What an acidic, cysteine-marked patch asks of an antibody

A single cysteine marks this binding site, sitting in a short helix with aspartates close by in sequence. Around it lie more acidic residues, exposed loop glycines and a strand that offers greasy side chains. The target is a leucine-rich repeat protein from Segatella copri, and the sequence here may be only one of its domains.

Target: LMTASSAMAQEAKFEVISGLRYLLDTGAKTATLMPKTDSKYSGDIIIPEKVKGNDGVEYVVTSLSDGCFGSCSALTSITIPSSVTSLDFDCFKDCSGLETIYFKGKVPK

The binder is an antibody Fv, a VH paired with a VL. Residues are counted straight along each chain, not by an antibody numbering scheme.

Starting design: VH: QVQLQESGPGLVAPSQSLSITCTVSGFSLTDYFVNWVRQPPGKGLEWLGMISYSGGTGYNSALKSRLSISKDNSKSQVFLKMNSLHTDDTARYYCARGLYGAMDYWGQGTTLTVSS VL: DIVLTQSPASLSASVGETVTITCRASGNIGLRLAWYQQKQGKSPQLLVYYVYFLADGVPSRFSGSGSGTQYSLKINSLQPDDFGSYYCQHFGNHLSTFGGGTKLEIK

Predicted complex (target, then binder):
């Protein structure tokens, strides 16, 4: 818990939005998809281009964290929005149930 | 409880190779990254490289030609190999667990001395 | 490659004072920065990750801030146990680097 007496405003926060966990950068208005804390991502996941935080502010999803899909053996498909321009493809290597990765834009570098 | 423990040769001659083993417990190497970091006496931390949960690696660009990181998930062990040792490679060598890119648990480190 | 420049390289301060240590990145690194404390003779310990978030067990008198290329670690009300070295770290895409460190000496 950060207090108002720290002399610095909190410029980032973790939020779960529609079952996906994000690190929100409130200054840049961007979001990074993060691994879940108590479970693993599973099934068919569509990562949105934008998410709305609890503050009512819209954040653009621009990246996925290192290790985001570690041990996600039940993940079957994932859709990557065009707003994600850099992606560590190693994050999918051990997703044994993964059948399809969809890219809504250029394949990230 | 999460633990990492480094084990290495202690003393090695110049031009030889270093092999250090990191044995982990309390977590699975299929879930986390492991980093290697060294610290020469009286100096700062220098990142050497890492191995991801899926076996992908990254290396410090200045040292990449001499480094190799591998692992054995079933033995809970990560291996650092460094070739062509110089006296400047004398340092304490650490392994550390990766948490979202940061290193949340560290071993106690093992000292390598490169001397003839 | 991102280069991190820490300042000051060393400083001395009294118990009860507040100090700020800075870390400047050679390019925009966003939130991908962490801070570590290393006490004499011990392994480094994570203090702050993603610029702002305290690691478990870290007292609230530590705080991180910054964005873009400029980052700071602030230590309020210094305690005798806070002396040692502090390092910033940038990470991402299977790569990492450390700043050169700041040695904090308690008067």

The structures are models and the outcomes are computed changes in binding; nothing here was measured.

In the starting model, VH reaches the helix around target C91 and the loop at G67 and G70, while VL covers target A12, F14 and L23 and extends to D88 and D90. Each mutant below is compared with the parent, the best design so far.

1. VL L31 sits in CDR-L1. What does L31A do? Predicted binding is far weaker, and the parent stays. The leucine packs against target A12, L23 and D25, whereas the alanine mutant has no reliably modelled position. Probably the smaller side chain covers too little of this greasy patch.

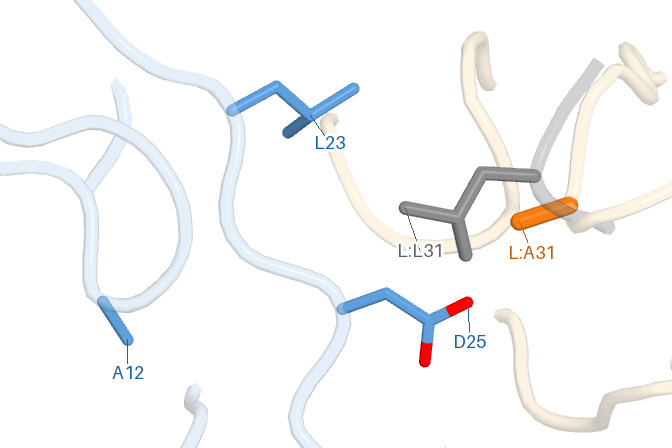
VL L31A beside target A12, L23 and D25, with the old side chain gray, the new one orange and the target blue. The close-ups each come from a single predicted structure, whose polar contacts are dashed; the text goes by what most predictions agree on, which may be fewer bonds.

2. In CDR-H2, how does VH Y53E fare? It is predicted to bind worse, so the parent is kept. Y53 packs on target G67, G70 and C91, and its side chain hydrogen-bonds the backbone of C91. E53 keeps only the packing on G70. A negative charge is likely a poor substitute for an aromatic ring this close to target D90 and D94.

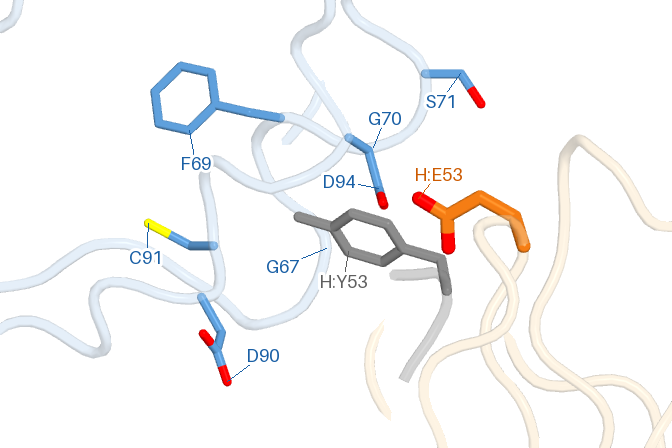
VH Y53E near target G67, G70, C91 and neighboring residues.

3. Two VL positions change together: Y49Q in the framework and F53Y in CDR-L2. Does the pair help? It is predicted to be highly damaging, and the parent stands. Y49 rests on target F14, and F53 covers A12, K13, F14 and L23; neither replacement can be placed with confidence. Both substitutions add polarity beside greasy residues, a plausible cost, but the pair cannot be split.

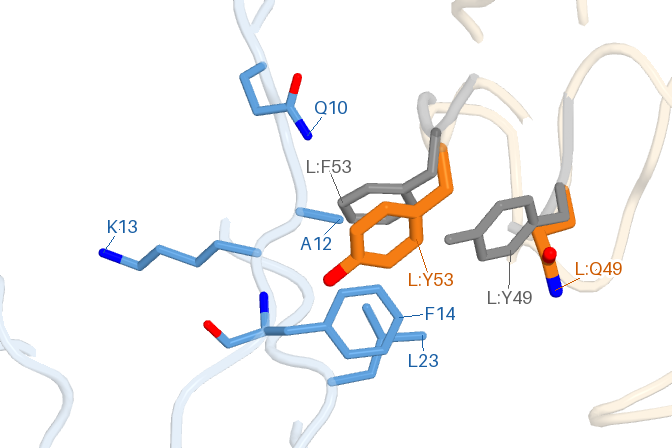
VL F53Y and Y49Q, laid onto the earlier design's pose, near target A12, K13, F14 and L23.

4. What of four substitutions at once, VH D31S/S52G with VL Y52K/G92D? The mutant scores far below the parent, which is retained. In the parent, VH D31 hydrogen-bonds target S71, VH S52 hydrogen-bonds D90, VL Y52 packs on Q10, E11 and A12, and VL G92 only grazes D66. The mutant's contacts cannot be read. G92D may set like charges against each other at D66, though no single change can be blamed.

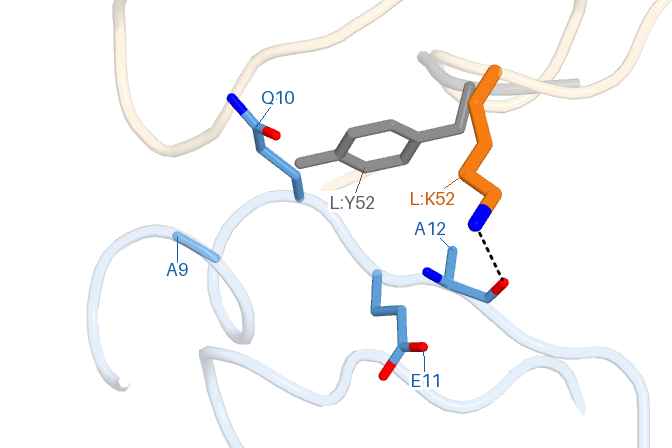
VL Y52K near target A9, Q10, E11 and A12.

5. VL H94, in CDR-L3, becomes aspartate. Is H94D acceptable? No: predicted binding is much weaker, and the parent remains. The histidine hydrogen-bonds target D88 and packs on D88 and D90. The model offers no dependable position for D94, but a negative charge facing two aspartates would be expected to repel them.

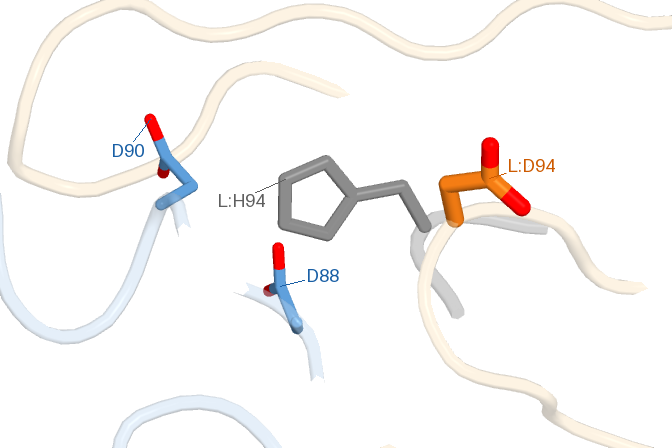
VL H94D, laid onto the earlier design's pose, near target D88 and D90.

6. VL Y50F, in CDR-L2, removes one hydroxyl and keeps the ring. Does that matter? The substitution is predicted to be advantageous, and this mutant becomes the parent. Y50 packs on target L23 and M34; F50 holds both and adds F14. A less polar ring probably suits these greasy neighbors.

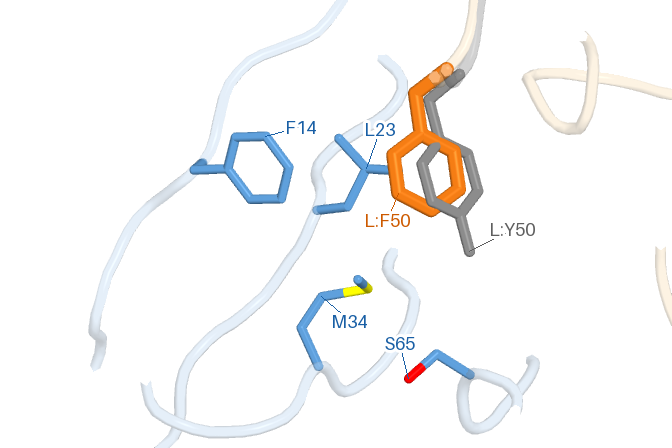
VL Y50F near target F14, L23, M34 and S65.

7. Now VH D31T/S54Y/G56A is combined with VL F53L. Where does the balance fall? The mutant is predicted to bind better and is carried forward as the parent. T31 loses D31's hydrogen bond to target S71, and L53 packs only on F14. S54 had hydrogen-bonded D90 and packed on D90 and K93; Y54 instead packs on G67, G70, D90, C91 and D94, and its side chain hydrogen-bonds the backbone of G67. A56 swaps a backbone hydrogen bond to D90 for packing on it. Elsewhere, VH G55 gains a backbone hydrogen bond to K93, while Y53 gives up its bond to C91. The broad new tyrosine surface may outweigh the losses, but the four changes were not separated.

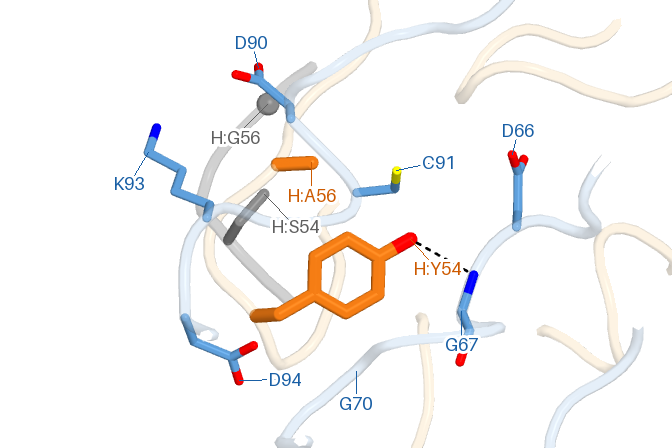
VH S54Y and G56A near target G67, G70, D90, C91, K93 and D94.

8. Could VH Y54R with VL F50W do better still? Predicted binding is far weaker, and the parent is unchanged. Y54 has the wide contacts just described, and F50 packs on target L23 and M34. Neither new side chain has a trustworthy position, so the contacts don't explain the result. Arginine's positive charge might have been expected to suit the nearby aspartates, yet it does not rescue the pair.

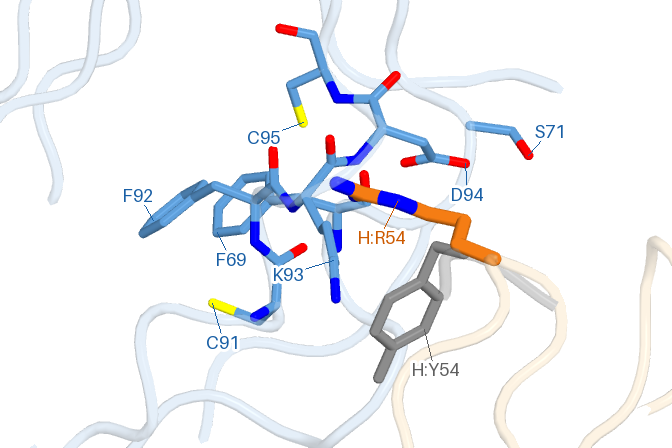
VH Y54R, laid onto the earlier design's pose, near target C91, K93 and D94.

9. VH Y53E returns, now joined by Y100Q in CDR-H3. What follows? The double mutant scores far below the parent and is dropped. In this parent, Y53 packs on target G70 and hydrogen-bonds the backbone of G67, while Y100 packs on M34 and P35. The model cannot settle either replacement. Y53E was already unfavorable alone in the starting design; glutamine may also suit M34 and P35 less than an aromatic ring, but its share is unknown.

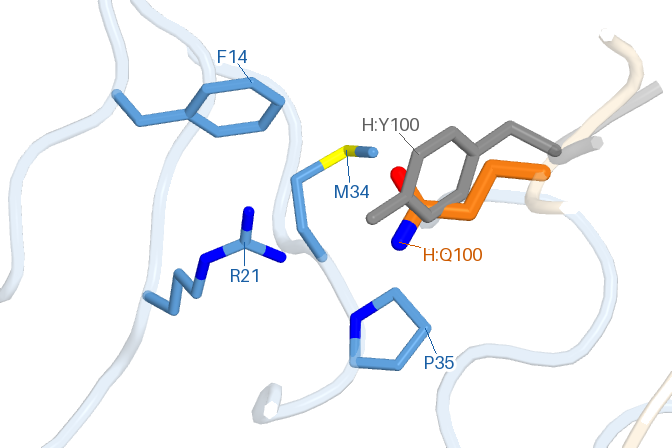
VH Y100Q near target F14, R21, M34 and P35.

10. Asparagine is close to leucine in size but polar. Will VL L31N pass? It is predicted to be severely damaging, and the parent holds. L31 still packs on target A12, L23 and D25, and N31 has no clear position. Size alone therefore seems insufficient; the patch probably wants a greasy side chain.

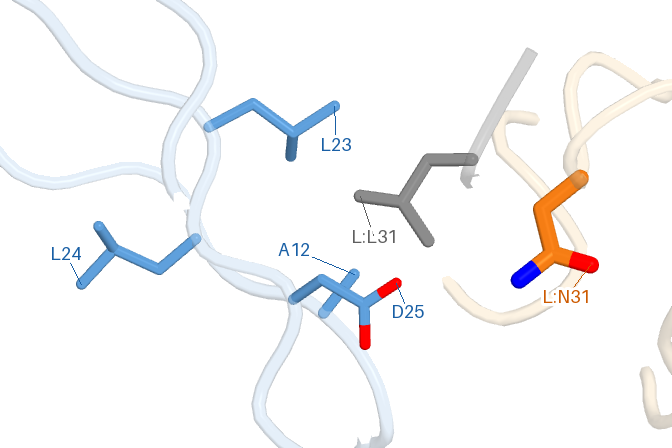
VL L31N near target A12, L23, L24 and D25.

11. How does VH F33N/G55D turn out? Predicted binding is weaker, though not drastically, and the parent stays. F33 packs on target D66 and G67; N33 makes no lasting contact. G55 gives up its backbone hydrogen bond to K93, and D55 lies near D94, where like charges likely repel. Y100 gains a hydrogen bond to R21, but this does not offset the rest. The two effects remain entangled.

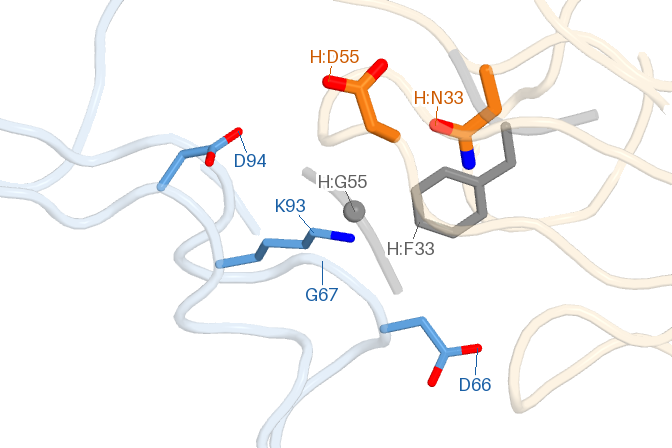
VH G55D and F33N near target D66, G67, K93 and D94.

12. What about VH Y54D with VL L31F? This pair is predicted to bind much worse, leaving the parent in place. Y54's contacts span target G67, G70, D90, C91 and D94, and L31 packs on A12, L23 and D25; in the mutant both sites are unresolved. Aspartate brings negative charge to an acidic area, a likely penalty, but the larger ring at position 31 could also contribute.

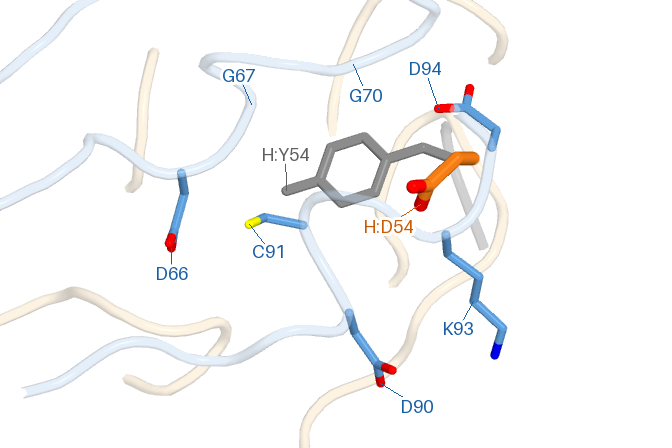
VH Y54D, laid onto the earlier design's pose, near target G67, G70, D90, C91 and D94.

13. VL R32K in CDR-L1 comes with L53F, which restores the starting phenylalanine. Is this an improvement? Yes, the mutant scores above the parent and replaces it. R32 merely skirts target S63, whereas the K32 side chain hydrogen-bonds the backbone of L64. L53 packs on F14 alone; F53 covers A12, F14 and L23. The larger aromatic surface plausibly helps, but the gain belongs to the pair.

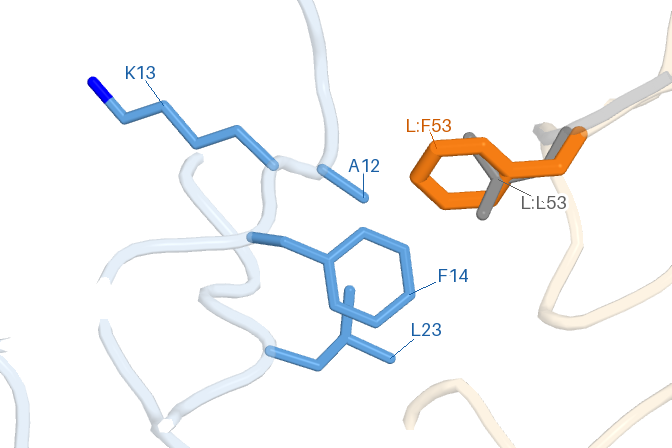
VL L53F near target A12, K13, F14 and L23.

14. Can the parent accept VH Y100F with VL Y52W/G92A/H94K? The combination is predicted to be strongly damaging, and the parent is kept. Y100 packs on target M34 and P35, and Y52 on E11 and A12. H94 now packs on D66, D88, D90 and C91, hydrogen-bonds D88, and makes a backbone hydrogen bond to D66. None of the new residues is placed reliably. Lysine among acids sounds favorable by charge, so the contacts leave this loss unexplained.

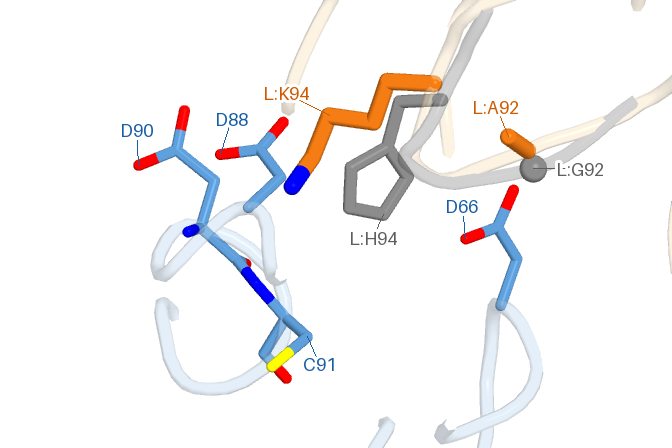
VL H94K and G92A, laid onto the earlier design's pose, near target D66, D88, D90 and C91.

15. And VH G55A/Y100H with VL Y52E/G92E? Predicted binding is again much weaker, and the parent survives. At stake are G55's backbone hydrogen bond to target K93, Y100's packing on M34 and P35, and Y52's on E11 and A12. The mutant gives no firm contacts. The two glutamates may meet like charge at E11 and D66, but four changes share the outcome.

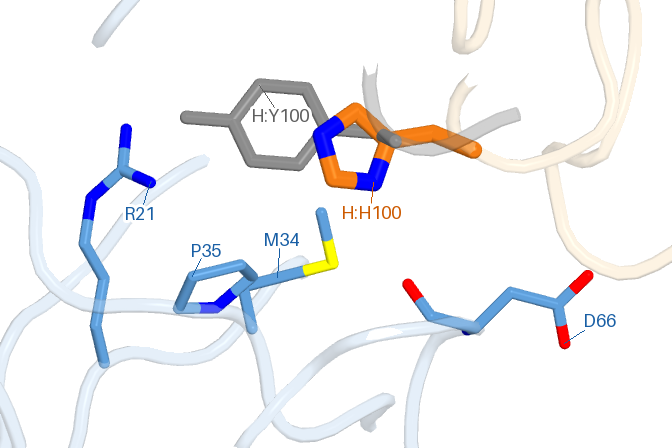
VH Y100H near target R21, M34, P35 and D66.

16. VL H94G strips the side chain from that position. How much does it matter? A great deal: the mutant is predicted to bind far worse, and the parent stays. G94 keeps the backbone hydrogen bond to target D66 but loses the histidine's packing and its hydrogen bond to D88. Y100 gains a bond to R21, while G55 loses its bond to K93. The imidazole itself appears to be important.

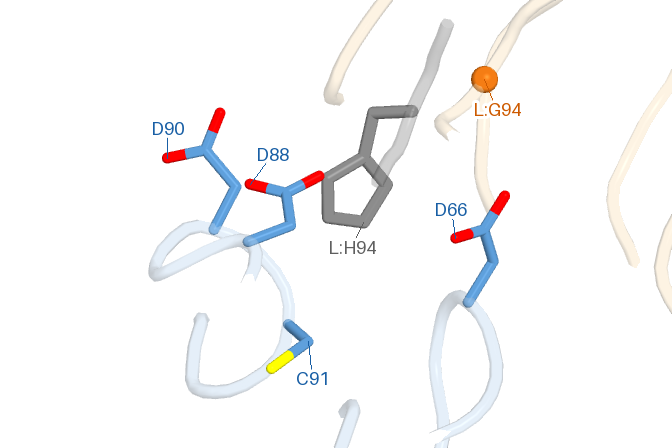
VL H94G near target D66, D88, D90 and C91.

17. Finally, what does VH Y54S/Y100N with VL F50Y/F53Y bring? It scores far below the parent, which stands. The parent's four aromatic side chains cover target G67, G70, C91 and D94 (Y54), M34 and P35 (Y100), L23 and M34 (F50), and A12, F14 and L23 (F53). The replacements have no dependable positions. Less aromatic surface on VH and more polarity on VL both fit the loss, without showing which dominates.

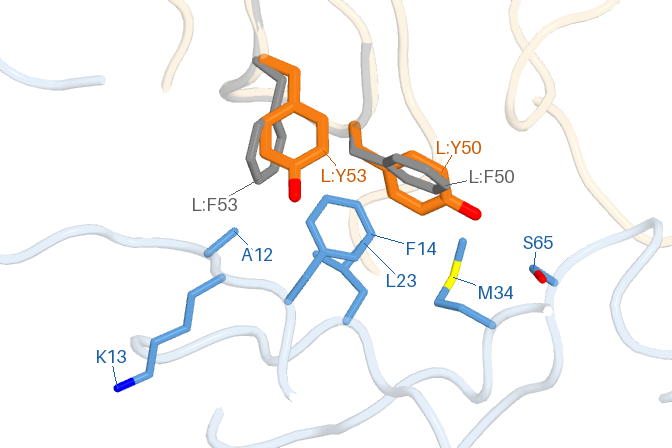
VL F53Y and F50Y, laid onto the earlier design's pose, near target A12, F14, L23 and M34.

The best design is therefore the mutant from paragraph 13, predicted to bind far better than the start. It carries VH D31T/S54Y/G56A and VL R32K/Y50F.

Final design: VH: QVQLQESGPGLVAPSQSLSITCTVSGFSLTTYFVNWVRQPPGKGLEWLGMISYYGATGYNSALKSRLSISKDNSKSQVFLKMNSLHTDDTARYYCARGLYGAMDYWGQGTTLTVSS VL: DIVLTQSPASLSASVGETVTITCRASGNIGLKLAWYQQKQGKSPQLLVYFVYFLADGVPSRFSGSGSGTQYSLKINSLQPDDFGSYYCQHFGNHLSTFGGGTKLEIK

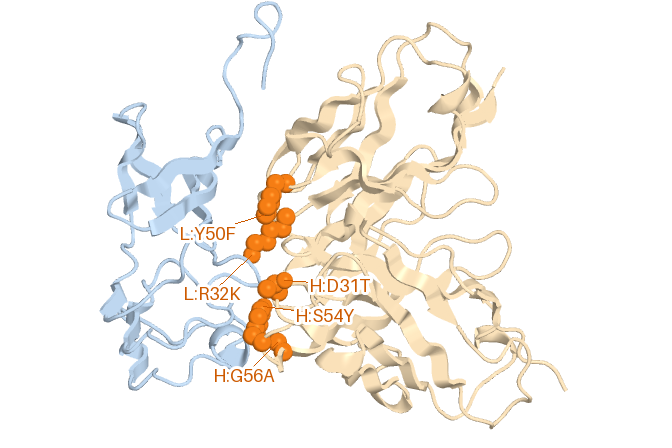
The whole final complex, target pale blue and binder pale orange, with side chains that differ from the start shown as orange spheres.

What does this target want from a binder? On VL, the predictions favor leucine at 31, since alanine and asparagine each fail alone, and phenylalanine at 50, where losing the tyrosine hydroxyl helps by itself. Phenylalanine at 53 looks suitable for the A12, F14 and L23 patch, though it was never tested alone. Histidine at 94 is best kept: both aspartate and glycine are heavily penalized.

On VH, tyrosine at 53 is favored over glutamate near the glycines and C91. Tyrosine at 54 and 100 and phenylalanine at 33 fit their contacts, but the evidence comes from combined changes. So does the support for VL K32 and its bond to L64.

Above all, the predictions advise against adding negative charge near D66, D88, D90 and D94. Positive charge is no automatic remedy: the combinations that placed lysine or arginine at VL 52, VH 54 or VL 94 all lost. Shape and greasy contact seem to matter alongside charge.